# Nanobody design against a Microvirus nonstructural protein

The target is a nonstructural protein from Microvirus sp., possibly a single domain of it.

Target sequence: MLKDMFTVFDAAAKTFCIPFFSENISTAMRAFQYAANDPQSEISKYPADYTLFHFGTFDHSTCEITTITPAALANALTLVIKPEVNTDV

Starting nanobody, numbered sequentially along the chain: QVQLVESGGGLVQTGDSLRLSCAASGRTSSISQMGWFRQAPGKERELVAAIIVSIGSTYYADFAKGRFTISRDNAKNMLYLRMSSLKPEDTAVYYCAALVVITDDGDAEVKWYWGQGTQVTVSS

Here is the predicted structure of the unmutated complex.
Amino acid sequence: MLKDMFTVFDAAAKTFCIPFFSENISTAMRAFQYAANDPQSEISKYPADYTLFHFGTFDHSTCEITTITPAALANALTLVIKPEVNTDV
Amino acid sequence: QVQLVESGGGLVQTGDSLRLSCAASGRTSSISQMGWFRQAPGKERELVAAIIVSIGSTYYADFAKGRFTISRDNAKNMLYLRMSSLKPEDTAVYYCAALVVITDDGDAEVKWYWGQGTQVTVSS
């Protein structure tokens, strides 16, 4: 069966990060959202700079890679969960 | 180059509905994501809702879930935000935004473009 291939584009560096696999688009989106909200990650610090891309599949039965034109799935700016801030006096 | 022009803002009463519109022009075939953000006086700009063009997925801030609906008309390059059950805390400038993905000679450029904003004021 096929595994989907993803990467993250860093707009400040103008580079794609080291790619990773996920079971499907939904699991990649969940992982990316988690990173966008992890205060230890660069993604959470500059979310407008990071965009998740889908660019291919890997067939783990044949070891065959099939690429597509990279498709932008989500920018981290839209995935940041802003917690409700208590009112300060 | 992408230009975004918002319209549909105004003064309404608590409980009213409004529909915001955003007209996109220029290099619109390179838009991969669109969304609405808002900024109240003295607060930071925050996401309201977004739509991913390629897959049609939508994302909503918690305050918008169940009250606001984002939609897009691809043929007209229009983005909409239907706002219902409006509250005074929804008072803000609402901005249309588009994420543009451009590839040129093997380089990728991904950038947000912003409209000028439209004021929504909800009175009690």
């Amino acid at each position: 069966m096929l595994k989907d291939m993803f990467t993250v584009f860093d707009a400040a560096a103008k580079t794609f990060c080291i790619p990773f696999f996920s079971e499907n688009i939904s699991t990649a989106m969940r992982a990316f959202q988690y990173a966008a909200n992890d205060p230890q990650s660069e993604i959470s610090k500059y979310p407008a700079d990071y965009t998740l891309f889908h660019f291919g599949t890997f067939d783990h039965s044949t070891c065959e890679i099939t690429t597509i034109t990279p498709a932008a799935l989500a920018n981290a700016l839209t995935l940041v969960i802003k917690p409700e801030v208590n009112t300060d006096v | 180059q992408v230009q975004l022009v918002e319209s549909g803002g105004g003064l309404v009463q608590t409980g009213d509905s409004l529909r915001l519109s955003c007209a996109a022009s220029g290099r619109t075939s390179s838009i991969s994501q669109m969304g609405w953000f808002r900024q109240a006086p003295g607060k930071e700009r925050e996401l309201v809702a977004a739509i991913i063009v390629s897959i049609g997925s939508t994302y909503y801030a918690d305050f918008a879930k169940g009250r606001f609906t984002i939609s897009r008309d691809n043929a007209k390059n229009m983005l909409y935000l239907r706002m219902s059950s409006l509250k005074p805390e929804d008072t803000a400038v609402y901005y249309c935004a588009a994420l543009v993905v451009i590839t040129d000679d093997g380089d990728a450029e991904v950038k947000w473009y912003w409209g000028q904003g439209t004021q929504v004021t909800v009175s009690s």

All structures and binding effects described here are computed, and none has been measured.

## The CDR loops and the target surface

Step 1 makes the replacement A108Y in the binder's CDR3, and predicted binding is stronger. Alanine touches target F9 and F16. Tyrosine keeps these contacts and extends to F53 and P70, while binder V110 gains target T51. A broad ring probably covers this aromatic patch better than a methyl group can. The variant becomes the working design.

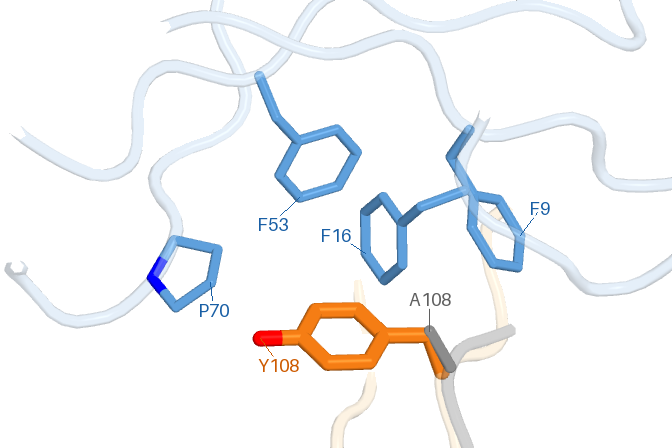
A108Y beside target F9, F16, F53 and P70, with the old side chain gray, the new one orange and target residues blue. Here and below, any dashes link polar atoms that lie close in one sampled model; the text counts only contacts that most of the models share.

Step 2 tries W112Y, also in CDR3, with a strongly negative predicted effect. Tryptophan hydrogen-bonds to target N75 and lies against N75, L77 and T78. Tyrosine loses the bond and the L77 contact, and binder W114 lets go of L77 too. Uncovering this leucine may contribute to the penalty. W112 stays.

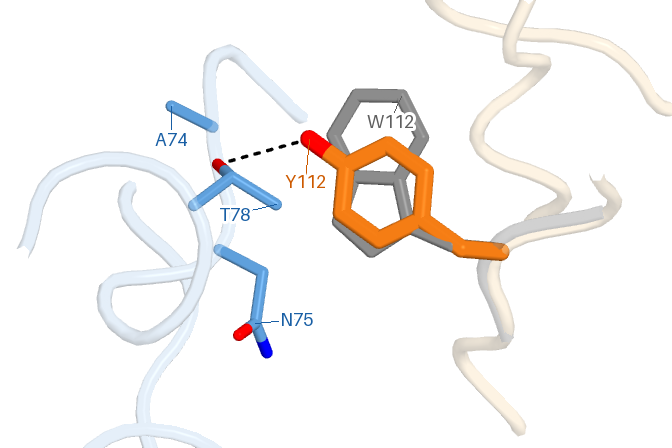
W112Y near target A74, N75 and T78, with the old binder superimposed on the new pose.

In step 3, Q33W in CDR1 is predicted to destabilize the complex severely. The binder's glutamine rests against target A74 and T78 and hydrogen-bonds to T78 and the backbone of N75. With tryptophan, no reliable binding orientation emerges, perhaps because a bulky ring cannot fit this polar site. The replacement is dropped.

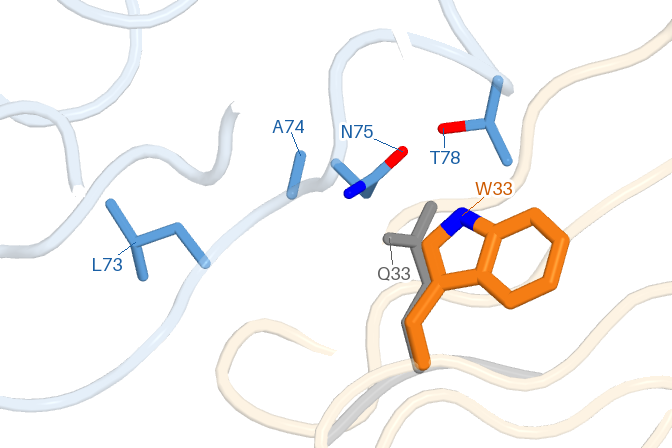
Q33W near target L73, A74, N75 and T78, with the variant overlaid on the earlier design's pose.

Step 4, I55A in CDR2, is inferior by the score. Isoleucine only grazes target I25, and alanine makes no lasting contact. Binder Q33 also loses its packing against T78, and binder I52 loses target M29. The isoleucine may help seat its neighbours, and it is kept.

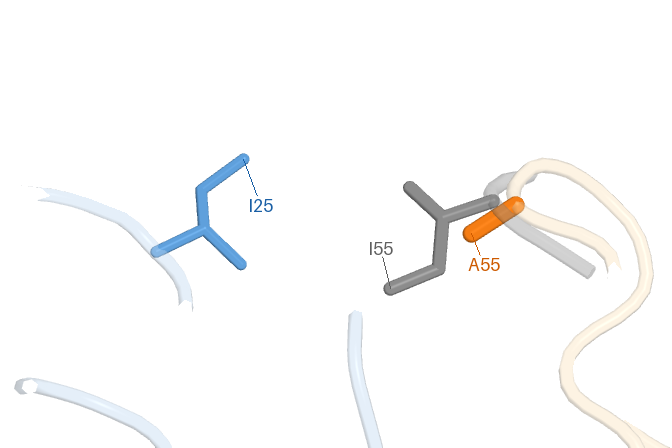
I55A beside target I25.

## Position 108 and the surrounding loops

With Y108P in step 5, predicted binding is weaker. Proline still meets target F9 and F16 but not F53 or P70. New contacts appear, including a salt bridge from binder D107 to target K14, while binder I52 and V110 lose M29 and T51. The gains apparently cannot make up for the lost coverage, so tyrosine remains.

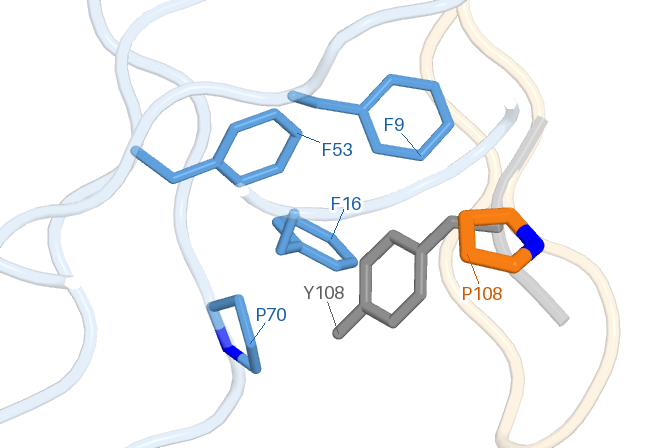
Y108P against target F9, F16, F53 and P70.

Step 6 removes only a hydroxyl, through Y108F, and the predicted effect is negative. Phenylalanine retains target F9, F16 and F53 but misses P70, although binder I55 settles against I25. The extra reach of tyrosine seems to matter beyond its aromatic ring. The working design keeps Y108.

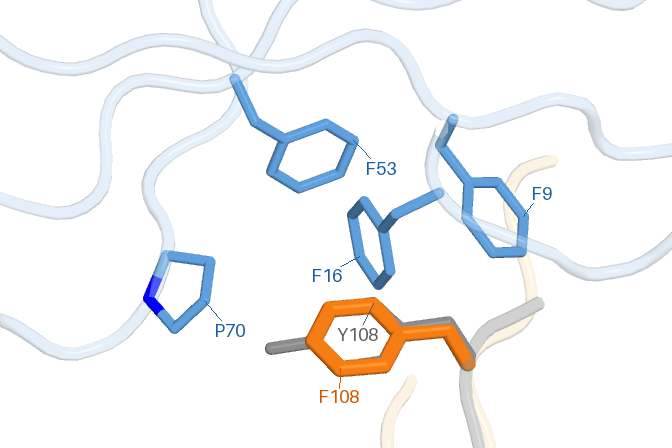
Y108F against target F9, F16, F53 and P70.

Q33H, in step 7, is expected to be a weaker binder. Histidine preserves the contact with target A74 and the bond to the N75 backbone, but neither touches nor bonds to T78. Binder I52 and V110 also lose M29 and T51. The rigid ring probably cannot bridge the site as glutamine does, and it is set aside.

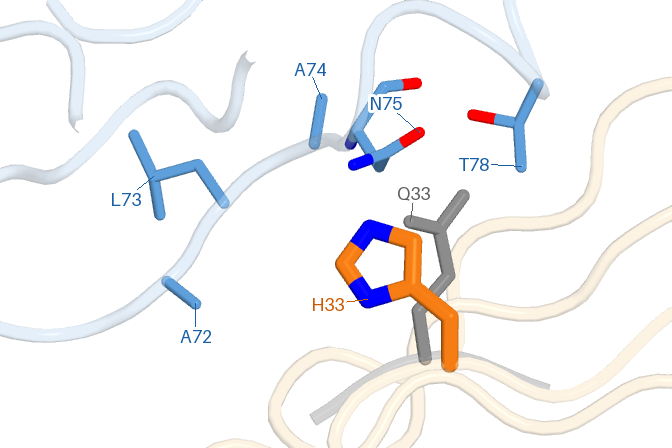
Q33H near target A72, L73, A74, N75 and T78.

Step 8 introduces Y108R, which is predicted to destabilize the complex. Arginine touches target F9 and hydrogen-bonds to the backbone of K14, but gives up F16, F53 and P70. A new polar bond appears to be poor compensation for leaving hydrophobic surface uncovered. Y108 stays.

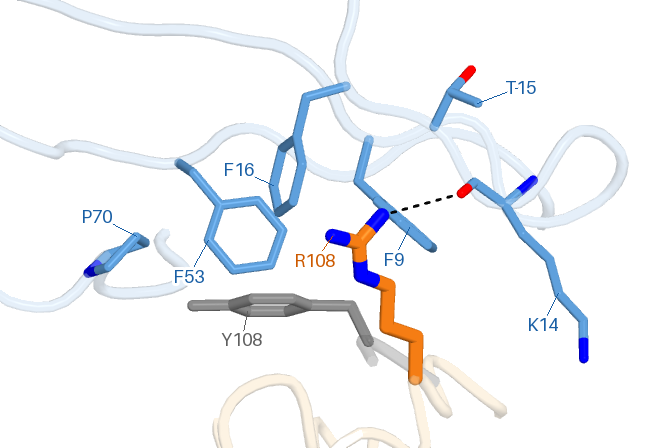
Y108R among target F9, K14, T15, F16, F53 and P70.

In step 9, the CDR3 replacement V110I is inferior by the score. Both side chains meet target F9, T51 and F53. Binder V101 loses F53, while I55 gains I25 and Y59 bonds to the target's Q33. The added carbon may crowd V101, though these contacts give no clear explanation. Valine is retained.

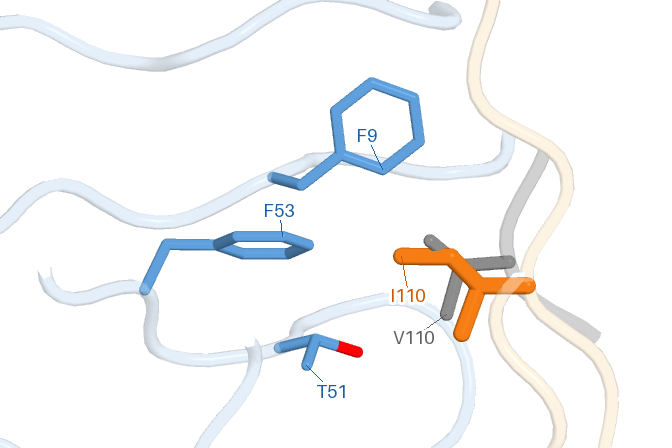
V110I against target F9, T51 and F53.

## Around target A72 to T78

Step 10 makes W112M, and the predicted effect is positive. Methionine touches only target N75, giving up tryptophan's hydrogen bond and its contacts with L77 and T78. Elsewhere, binder F37 gains T78 as A50 loses it, Y59 hydrogen-bonds to T78, and I55 meets I25.

A flexible side chain may let the surrounding interface settle more closely. Tyrosine also lost the N75 bond, so that loss alone cannot explain step 2; one difference is that W114 here keeps L77. M112 joins Y108 in the working design.

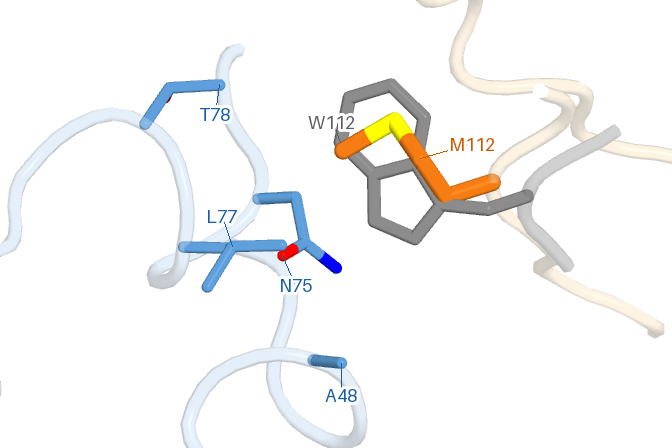
W112M near target A48, N75, L77 and T78.

Predicted binding is much weaker with Q33I in step 11. Isoleucine lies against target A72, L73 and A74 but cannot form glutamine's side-chain hydrogen bonds. Binder I52 and I55 lose their contacts with M29 and I25, and Y59 loses its T78 bond, despite a new salt bridge from binder E109 to target K14. The site appears to need polar anchoring, and Q33 stays.

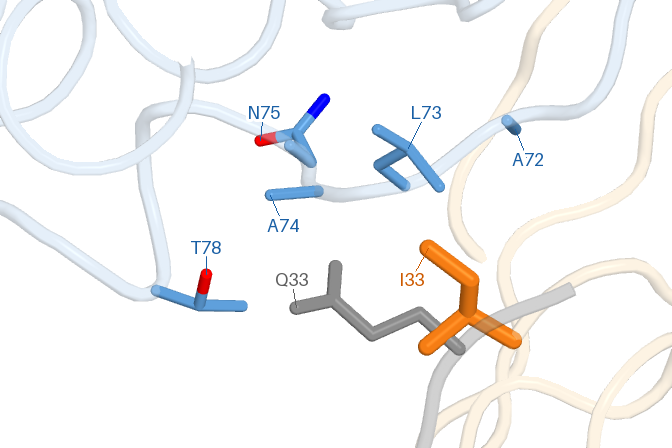
Q33I beside target A72, L73, A74, N75 and T78.

Step 12 tests Q33E, and the predicted effect is negative. Glutamate reproduces glutamine's contacts and hydrogen bonds, and binder A50 regains target T78, so the contacts do not explain the result. One possibility is the cost of removing water from a charged group that has no oppositely charged partner. The neutral amide is kept.

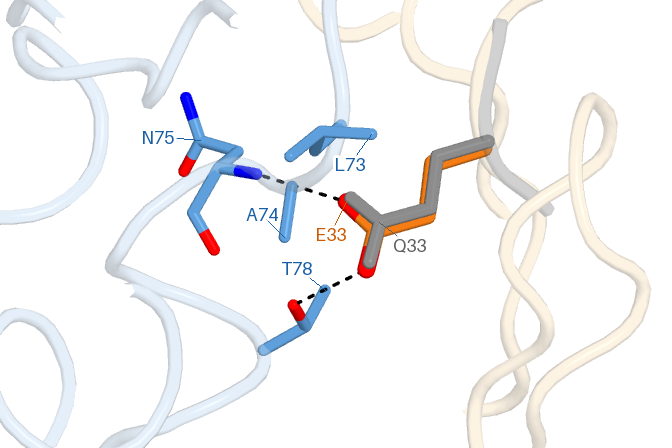
Q33E beside target L73, A74, N75 and T78.

L99F in CDR3, step 13, is far inferior by the score. Leucine touches target N75, while phenylalanine also reaches L77 and T78. However, the binder shifts on the target: F37 loses T78, and Y59 loses M29 and its T78 bond, though other contacts form. The ring probably wins its own contacts by displacing more useful ones. It is not adopted.

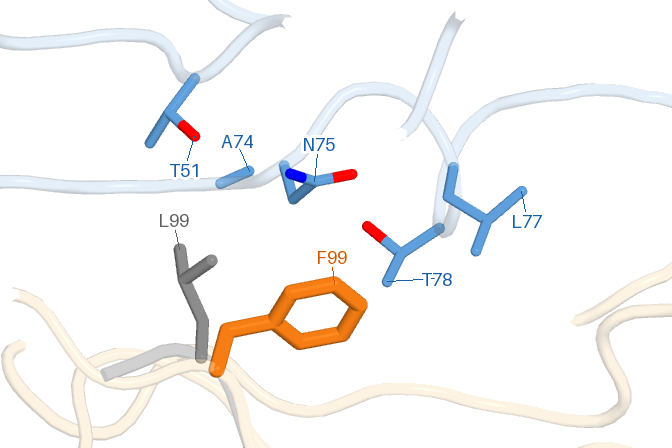
L99F near target T51, A74, N75, L77 and T78.

Step 14, S32M in CDR1, leaves predicted binding essentially unchanged. Serine just brushes target A72 and L73. Methionine rests against A72, and binder L99 gains A74, but this added contact seems to be worth little. The working design keeps serine.

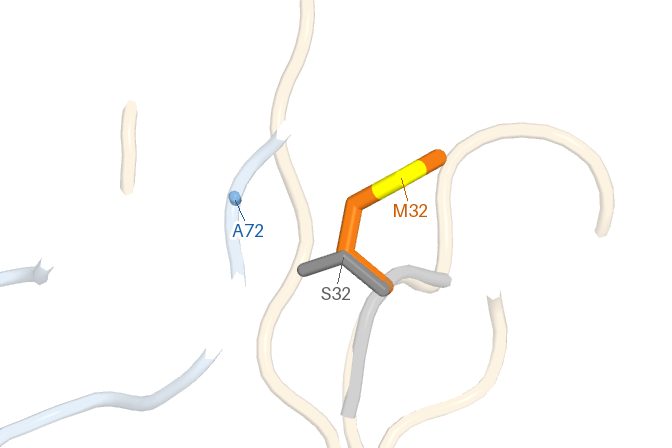
S32M beside target A72.

## The aromatic patch and the polar contacts

In step 15, Y108Q is expected to be a much weaker binder. Glutamine holds target F9 and F16 but loses F53 and P70, and binder Y59 no longer bonds to T78. A polar amide is probably a poor cover for this hydrophobic patch. Tyrosine, the only residue tried here that reaches P70, stays.

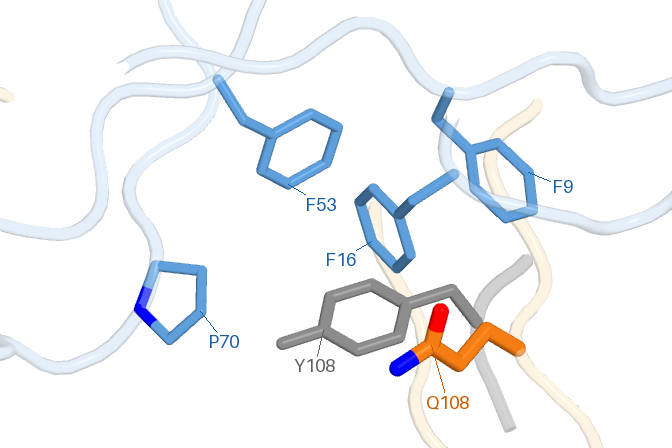
Y108Q against target F9, F16, F53 and P70.

Step 16 brings in Q33R, with a strongly negative predicted effect. As with tryptophan, the complex cannot be modelled with confidence, so no new contacts can be assigned. Arginine may be too long, or too highly charged, for the site where glutamine links target N75 and T78. It is discarded.

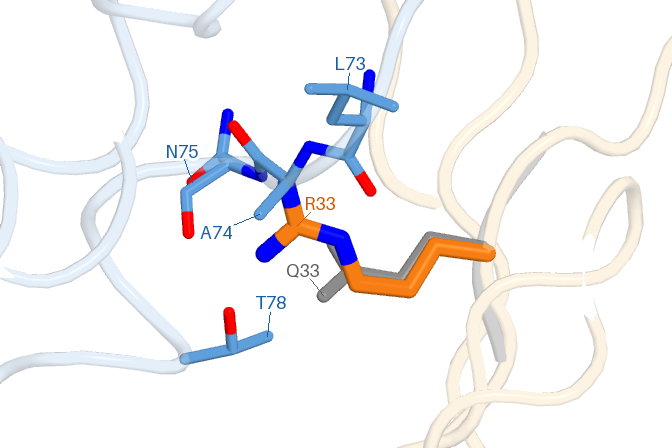
Q33R near target L73, A74, N75 and T78, with the variant overlaid on the earlier design's pose.

## CDR2 and the base of CDR3

Y59F in CDR2, step 17, is predicted to destabilize the complex greatly. Tyrosine lies against target M29, T78 and L79 and hydrogen-bonds to T78. Phenylalanine keeps touching T78 and L79 and meets the target's Q33, but loses both M29 and the bond. The hydroxyl likely fixes the ring in place, and Y59 is retained.

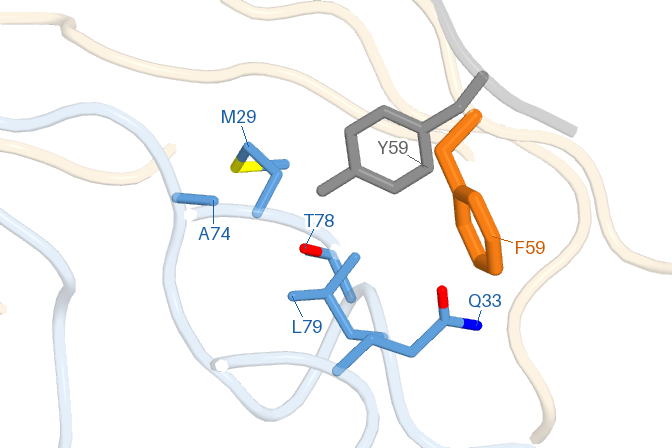
Y59F among target M29, Q33, A74, T78 and L79.

For Y59K in step 18, predicted binding is weaker. Lysine also keeps target T78 and L79 while losing M29 and the T78 bond, but it hydrogen-bonds to the target's Q33. That substitute bond may explain why the penalty is milder than for phenylalanine. Tyrosine stays.

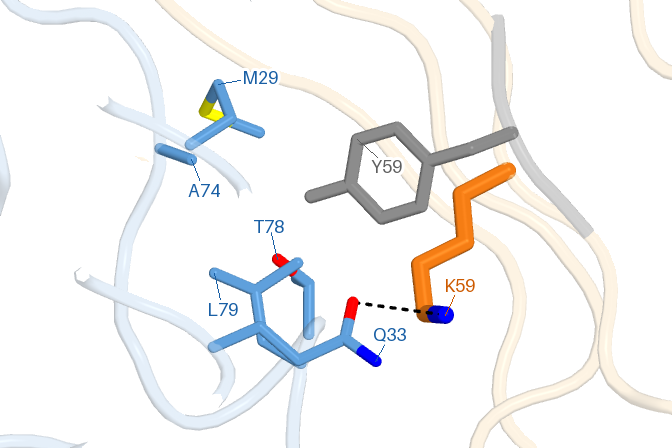
Y59K among target M29, Q33, A74, T78 and L79.

Step 19 makes L99N, which is predicted to stabilize the complex. Asparagine keeps leucine's contact with target N75 and adds hydrogen bonds to T51 and N75. Binder A50 gains T78 and M112 gains L77, while V110 loses T51. An amide of about leucine's size seems to satisfy these polar neighbours without the displacement seen with phenylalanine. N99 enters the working design.

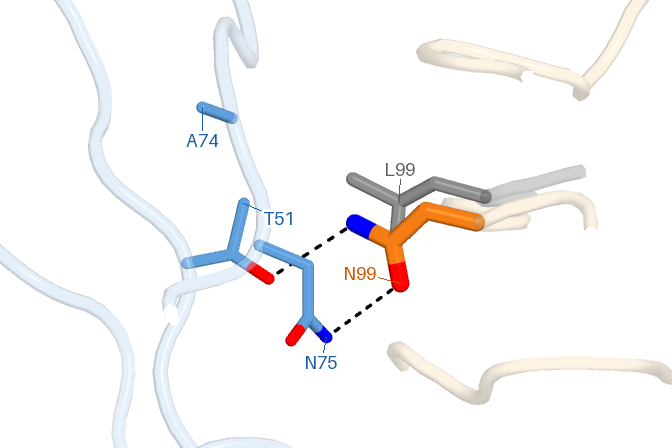
L99N beside target T51, A74 and N75.

## What the target asks of a binder

The best design combines A108Y, W112M and L99N. It is far superior to the start by the score, and its interface is modelled with confidence.

Final sequence: QVQLVESGGGLVQTGDSLRLSCAASGRTSSISQMGWFRQAPGKERELVAAIIVSIGSTYYADFAKGRFTISRDNAKNMLYLRMSSLKPEDTAVYYCAANVVITDDGDYEVKMYWGQGTQVTVSS

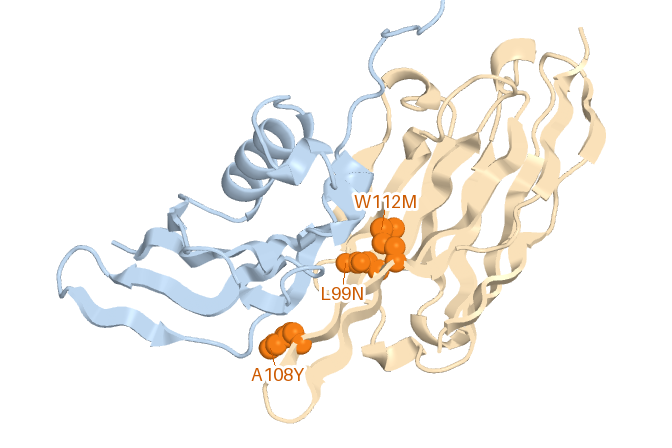
The final complex, with the target pale blue, the binder pale orange and the side chains that differ from the start as orange spheres.

The predictions favor hydrophobic cover for the target's F9, F16, F53 and P70. Binder Y108 spans this patch, with V101 and V110 alongside. Smaller, charged or amide side chains at 108 fare worse, as do phenylalanine there and isoleucine at 110.

Around target T51, N75 and T78, they favor neutral hydrogen-bonding groups: glutamine at binder position 33, asparagine at 99 and tyrosine at 59. Flexible methionine is preferred at 112 over either aromatic residue tried. Binder I52 and I55 meet target M29 and I25, and shortening I55 is unfavorable. Framework residues F37, L47 and W114 cover target L77 and T78, and binder E44 pairs with target K82, though none of these framework positions is varied.

The predictions argue against bulky rings at 33 or 99, charged or purely hydrophobic residues at 33, and removing the hydroxyl at 59. Added contacts are favored only when the rest of the interface can accommodate them.